# A minibinder at the strand edge of a PqqD family protein

Let us begin with a phenylalanine. It sat in the middle of the site on our target, a PqqD family protein from Pseudomonadota, offering its backbone to a strand of an 85-residue minibinder and its ring to a helix. The structures and the direction of every change in binding came from calculation, and no experiment checked them.

Here is the target: MKDVPTIDATTRLRRKPGLVAADVADDAILLDIDSGYFFQLNRTGAKIWALVAEPQSLGAVCDHMANGFRVDPETCRSDVTEFVADLLERGVLEIEPV

And here is the starting binder: SRAGRLERVRQLLGRLARPEELTPEEIAEDIYEIITNLFPGESVPPGRRMMRHKVDIERLEENRFHLRVENEYAVVSLVLELIPQ

A model of the two together, with the target as the first chain:
């Protein structure tokens, strides 16, 4: 294993400050006015995004998704973690220090 | 139609030309509608939960704009004149 930091259930997540977010039908849309990047999230992505409207742990996001969708918890954790990593890479989500 | 979608894009740019009259959410919604009119039928791919667009709007003159929208599939670059209401 590399010594590069990874995210886990205790990682706290927050939305990038100043990011504009809105719901359109089942999708979520995100606009970073400073960069001109615009993101469209499908229904599942929008539900995950809604769970981080306030700072939230990755574990709590995973628990909520697993309960709400009756999905195997380990599969849910893997899928949510992958999507959260994508949001972090795109800079629309940030890791909040404890 | 293509002509109808282009006319809608002009209308939305007219709204965005006075951004102080819009909420941040209305700005994002207007940009979303521009994107859907420029890329009709495009959706987030089934295995993905997110699609990214780079949106650049530059005012060239009082009533003329350069609109450029790029995603991983295509680029649309237009110069549009706003039509008085």
């Amino acid at each position: 294993m590399k010594d590069v930091p990874t995210i886990d259930a205790t990682t706290r997540l927050r939305r990038k400050p100043g990011l504009v977010a809105a719901d359109v039908a089942d999708d979520a849309i995100l606009l970073d006015i400073d960069s001109g990047y615009f993101f469209q999230l499908n229904r599942t992505g929008a539900k995950i995004w809604a769970l981080v409207a306030e700072p939230q742990s990755l574990g709590a996001v995973c628990d909520h998704m697993a309960n709400g969708f009756r999905v195997d918890p380990e599969t849910c954790r893997s899928d949510v973690t992958e999507f959260v990593a994508d949001l972090l890479e795109r800079g629309v989500l940030e890791i909040e220090p404890v | 139609s293509r002509a109808g979608r282009l006319e809608r894009v002009r209308q939305l740019l007219g709204r965005l030309a006075r951004p102080e009259e819009l909420t941040p959410e209305e700005i994002a919604e207007d940009i979303y509608e521009i994107i859907t009119n420029l890329f009709p039928g495009e959706s987030v791919p089934p295995g993905r939960r997110m699609m990214r667009h780079k949106v650049d709007i530059e005012r060239l003159e009082e009533n003329r704009f350069h609109l450029r929208v790029e995603n991983e599939y295509a680029v649309v670059s237009l110069v549009l004149e706003l039509i008085p209401q």

The binder's first strand paired with the target strand carrying that phenylalanine, F38, while its second helix lay across the target's V20, A22, V24, I29 and L31. Each candidate carried one substitution and was compared with the best design so far, which we will call the baseline.

## Around the target's F38 and Q40

The first candidate was I31L, in the binder's second helix, where isoleucine rested against the target's L31 and F38. The substitution was predicted to be deleterious, and isoleucine stayed. Leucine reached the same partners, so the contacts offered no clear explanation.

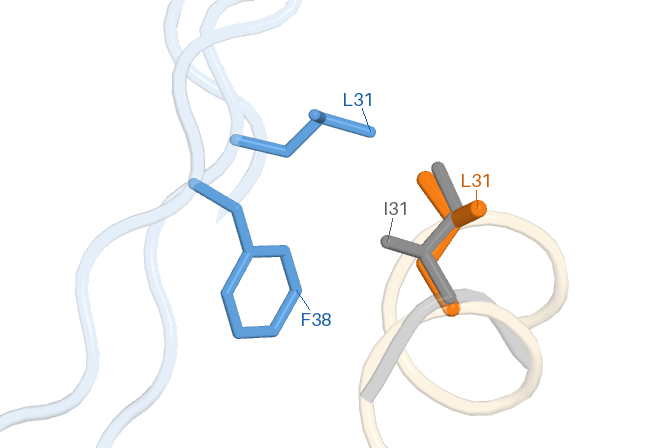
Binder substitution I31L beside target L31 and F38, with the old side chain in gray, the new one in orange and target residues in blue. Each close-up shows one of several predicted models, with close polar atoms joined by dashes; some don't hold up in repeat predictions, and the text doesn't count them.

Now look at the first strand and M51V. The binder's methionine made a main-chain hydrogen bond with the backbone of the target's Q40. The calculation favored this candidate, which became the baseline. Valine kept the bond, and nearby the binder's H53 settled against target F38. Perhaps a compact side chain that suits a strand helped to steady the pairing.

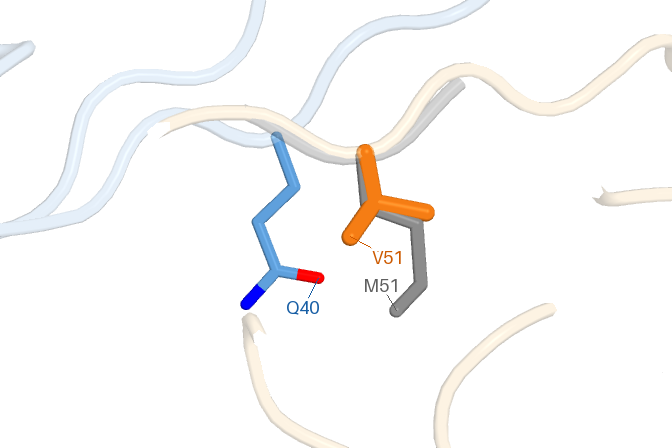
Binder substitution M51V beside target Q40.

That histidine was itself replaced in H53Y. It had both paired with the backbone of target F38 and leaned against that residue. The result was a better predicted binder, and tyrosine was carried forward. The backbone bond survived, while the side chain now lay against target Q40. The helix contacts shifted too, with binder A28 trading target L31 for I29. The larger ring may have fitted this surface better, though the gain could also have come from the rearrangement.

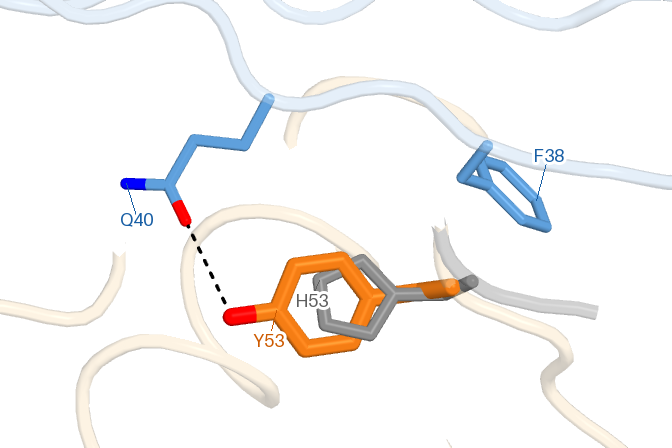
Binder substitution H53Y with target F38 and Q40.

## The target's R90 and the face under the helix

In R52V, the outgoing binder arginine lay over the target's Y37 and F39, with its positive charge near that of target R90. The substitution was predicted to be neutral, so the baseline stood. Valine touched both rings as well as R90. Any relief from charge repulsion was apparently small, or was offset by other changes.

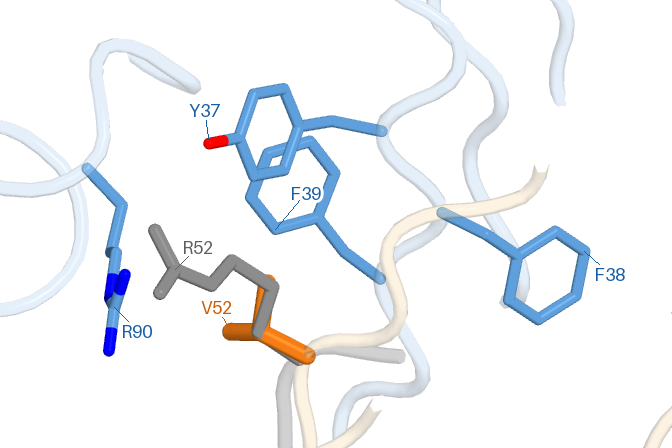
Binder substitution R52V among target Y37, F38, F39 and R90.

Target R90 also formed a salt bridge with a glutamate in a binder loop, the residue changed in E72H. This candidate was predicted to bind worse and was set aside. Histidine found no lasting partner on the target. Being mostly uncharged, it was probably a weak replacement for a carboxylate facing arginine.

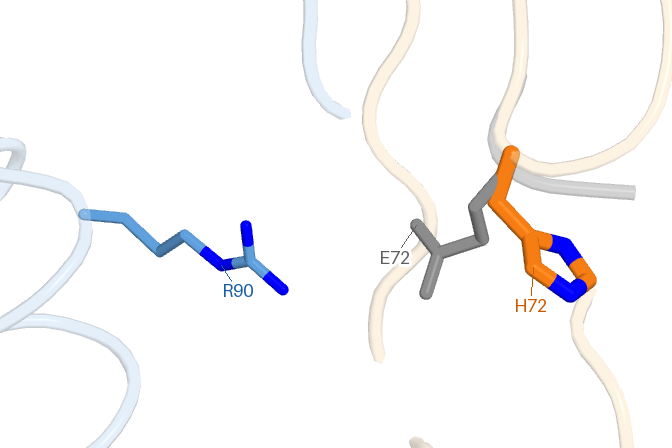
Binder substitution E72H with target R90.

Back on the binder's helix, E29D shortened a glutamate that touched the target's A22. The calculation strongly disfavored it, and glutamate remained. Aspartate only grazed target A22 and I29, and the binder's Y32 lost its hydrogen bond to target D27. Since the charge was unchanged, the likelier causes were shorter reach and aspartate's lower preference for a helix.

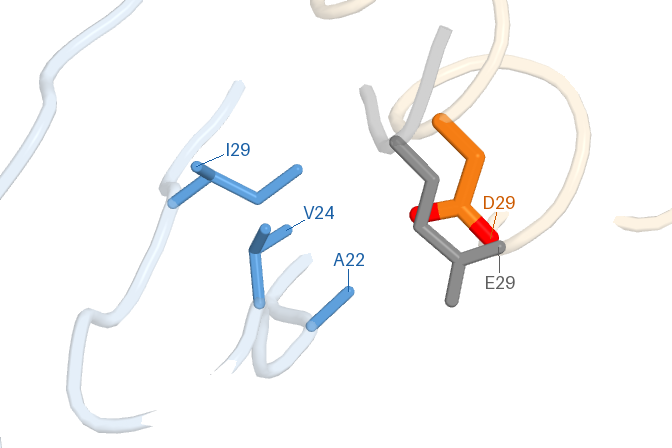
Binder substitution E29D near target A22, V24 and I29.

E72D applied the same shortening to the binder glutamate that paired with target R90. It was expected to hurt, and the baseline did not change. Aspartate made no stable contact with the target. Taken with the histidine result, this suggested that the salt bridge needed both a negative charge and enough length to deliver it.

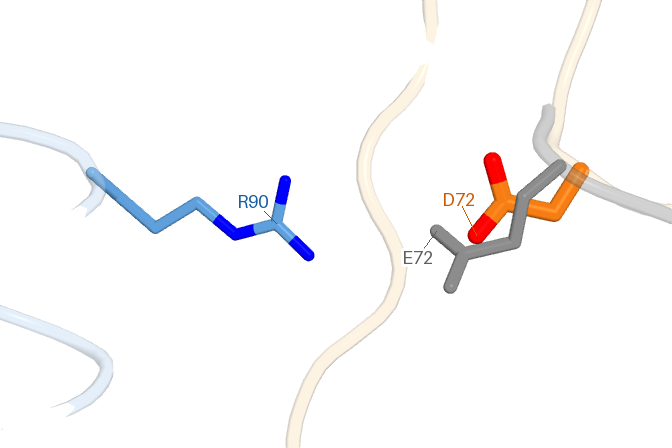
Binder substitution E72D with target R90.

## The paired strand and the neighboring helix

With V51R we return to the binder valine whose backbone bonded to target Q40. Arginine gave a poorer predicted binder and was not kept. The backbone bond persisted, but contacts along the helix were reshuffled, and binder Y32 again lost its hydrogen bond to target D27. A long, flexible side chain may have supported the strand less well than valine.

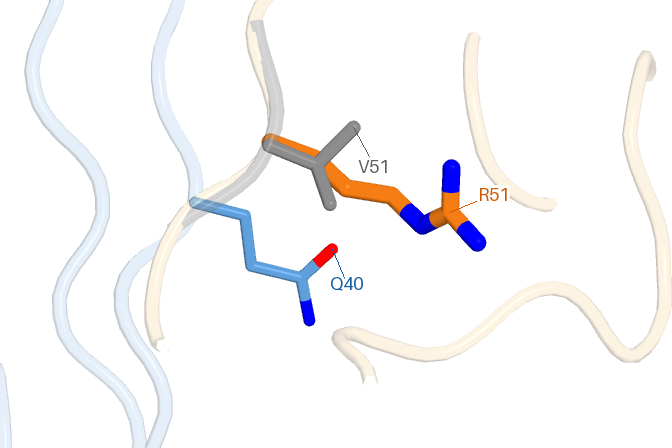
Binder substitution V51R beside target Q40.

Next came A28L, in the binder's helix, where alanine's methyl group touched the target's I29. The substitution was predicted to be beneficial, and it joined M51V and H53Y in the baseline. Leucine held on to I29 and also reached the target's V20, A21, A22 and F38. Meanwhile, binder P24 and E25 let go of V20, and binder E29 left A22. Covering this nonpolar patch with a larger hydrophobic side chain seems to have outweighed those losses.

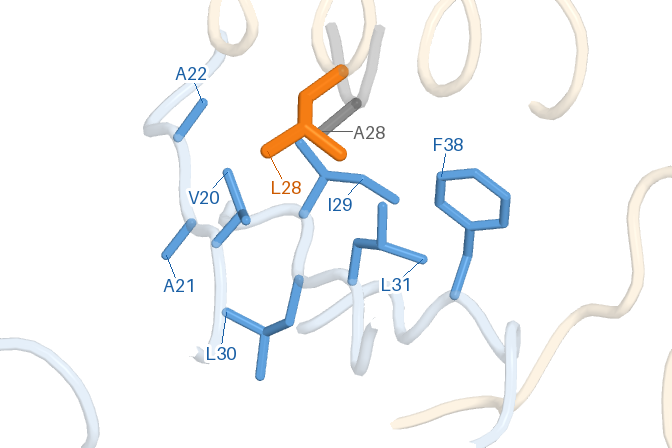
Binder substitution A28L with target V20, A21, A22, I29, L30, L31 and F38.

V51R was then tried on this new baseline, where the binder's valine still paired with the backbone of target Q40. Once more the calculation disfavored it, and valine stayed. As before, arginine preserved the main-chain bond while the link between binder Y32 and target D27 disappeared. The preference for valine thus held with either alanine or leucine at binder position 28.

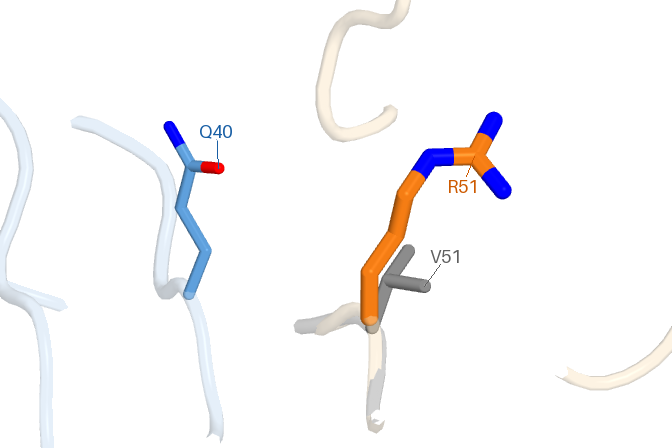
Binder substitution V51R and target Q40.

One step along the strand, R52F replaced the binder arginine lying on target Y37 and F39, close to target R90. This candidate was predicted to bind worse, so arginine was retained. Phenylalanine contacted Y37, F39 and R90, but across the interface binder E29 lost target V24 and binder Y32 lost target D27. Valine had removed the same charge without a predicted penalty, so the trouble may have been the bulk and rigidity of the ring.

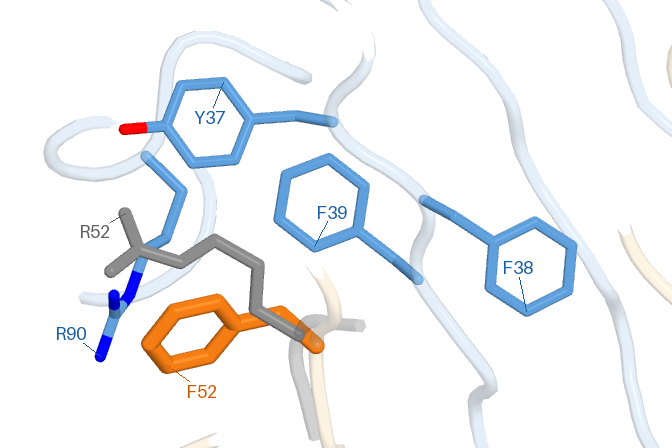
Binder substitution R52F among target Y37, F38, F39 and R90.

## Beside the target's Q40

V51I added a single carbon to the binder valine paired with target Q40. It was predicted to be deleterious and was dropped. Isoleucine maintained the backbone bond, and binder Y53 gained contact with Q40, but the binder's loop residues S43 and V44 both lost theirs. Isoleucine, like valine, is branched near the backbone and at home in strands, so small size probably mattered here as well.

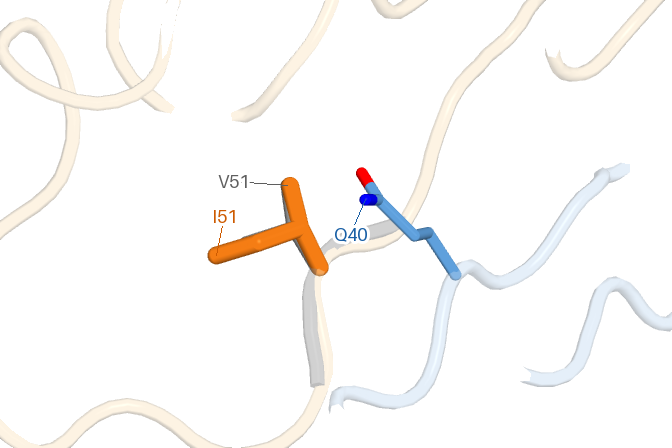
Binder substitution V51I beside target Q40.

T36S removed a methyl group from a threonine in the binder's helix that only brushed target Q40. The serine candidate was a poorer predicted binder, leaving the baseline as it was. Serine had no persistent target contact, and so small a change at the interface hardly explained the result. The methyl group may have contributed to the binder's own packing.

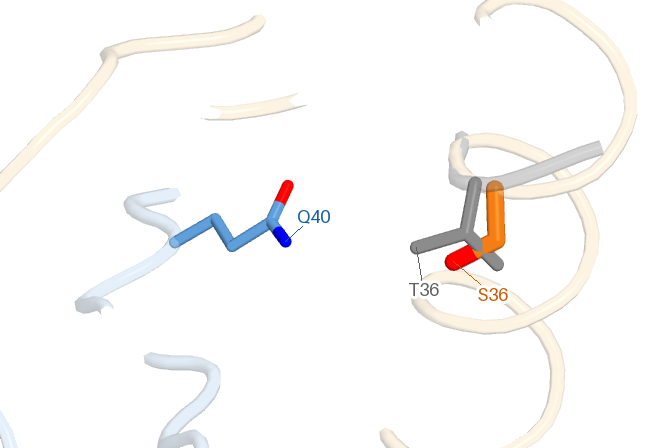
Binder substitution T36S near target Q40.

## The flanks of the site

Consider M50E. The binder's methionine sat between the target's strand and helix, among F39, L41, F83, D86, L87 and R90. The substitution was predicted to be strongly deleterious, and methionine stayed. Glutamate formed a salt bridge with R90 and still touched L41 and F83, but it lost F39 and L87 and brought its charge near that of D86. The new ion pair presumably could not pay for placing a carboxylate in a largely hydrophobic pocket beside another acid.

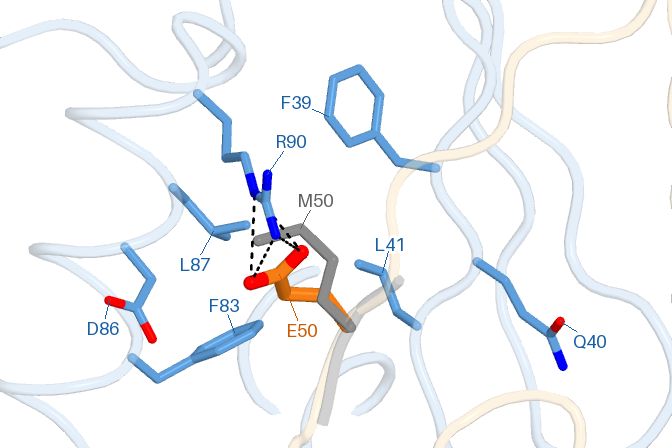
Binder substitution M50E with target F39, Q40, L41, F83, D86, L87 and R90.

On the other flank, L28G removed the binder side chain that spanned target V20, A21, A22, I29 and F38. This candidate was predicted to bind far worse and was discarded. Glycine only skimmed the patch, although the binder's Y32 and I35 gained contact with F38. The ranking of leucine over alanine, with glycine far behind leucine, fitted a need for nonpolar bulk here. Glycine may also have loosened the helix.

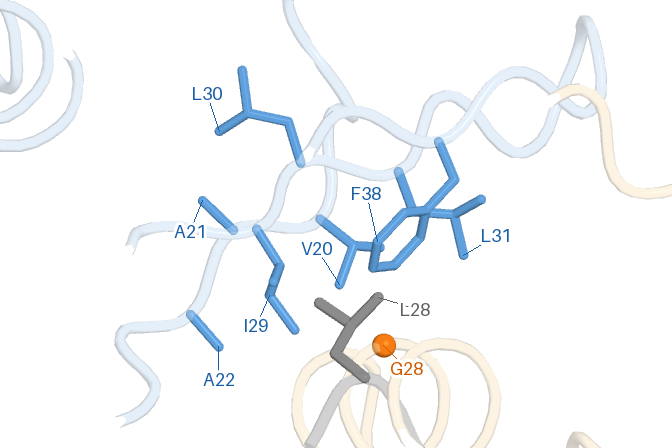
Binder substitution L28G with target V20, A21, A22, I29, L30, L31 and F38.

K54I changed a lysine on the binder's strand that lay against target Y37. The calculation disfavored it by a wide margin, and lysine was kept. Isoleucine still touched Y37, while binder E29 lost target V24 and binder Y53 gained target Q40. Those shifts did not account for so large an effect. One possibility is that lysine's long chain and positive tip suited the aromatic ring better.

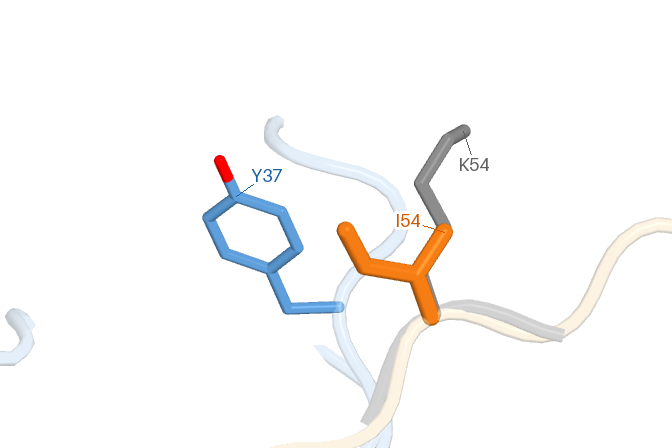
Binder substitution K54I beside target Y37.

## The interface as a whole

The best design combined M51V, H53Y and A28L. It was predicted to bind far better than the start, and its interface was modelled with confidence.

Its sequence was: SRAGRLERVRQLLGRLARPEELTPEEILEDIYEIITNLFPGESVPPGRRMVRYKVDIERLEENRFHLRVENEYAVVSLVLELIPQ

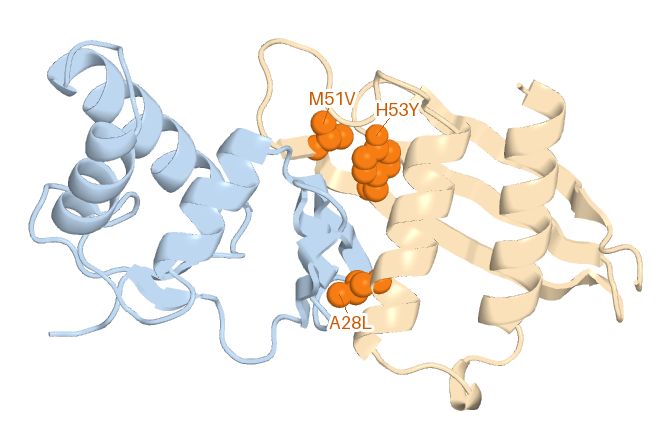
The whole final complex, with the target in pale blue, the binder in pale orange and the side chains that differ from the start as orange spheres.

So what did this target want from a binder? The predictions favored a strand paired with the target's backbone, through binder R49, V51 and Y53 opposite target N42, Q40 and F38. On either side they favored a hydrophobic anchor: binder M50 in the pocket around target L41 and F83, and binder L28 on the patch around target A22 and I29.

Along the binder's strand, the calculation preferred compact valine at 51, tyrosine over histidine at 53 and lysine over isoleucine at 54, while 52 accepted arginine or valine. In the helix it preferred E29, I31 and T36 to their close relatives, and Y32, which was never varied, hydrogen-bonded to target D27. At binder position 72, it favored a glutamate long enough to reach target R90.

The predictions argued against putting an acid in the methionine's pocket, stripping the side chain from position 28, shortening the glutamate at 29 or 72, enlarging position 51, or placing phenylalanine at 52 or isoleucine at 54.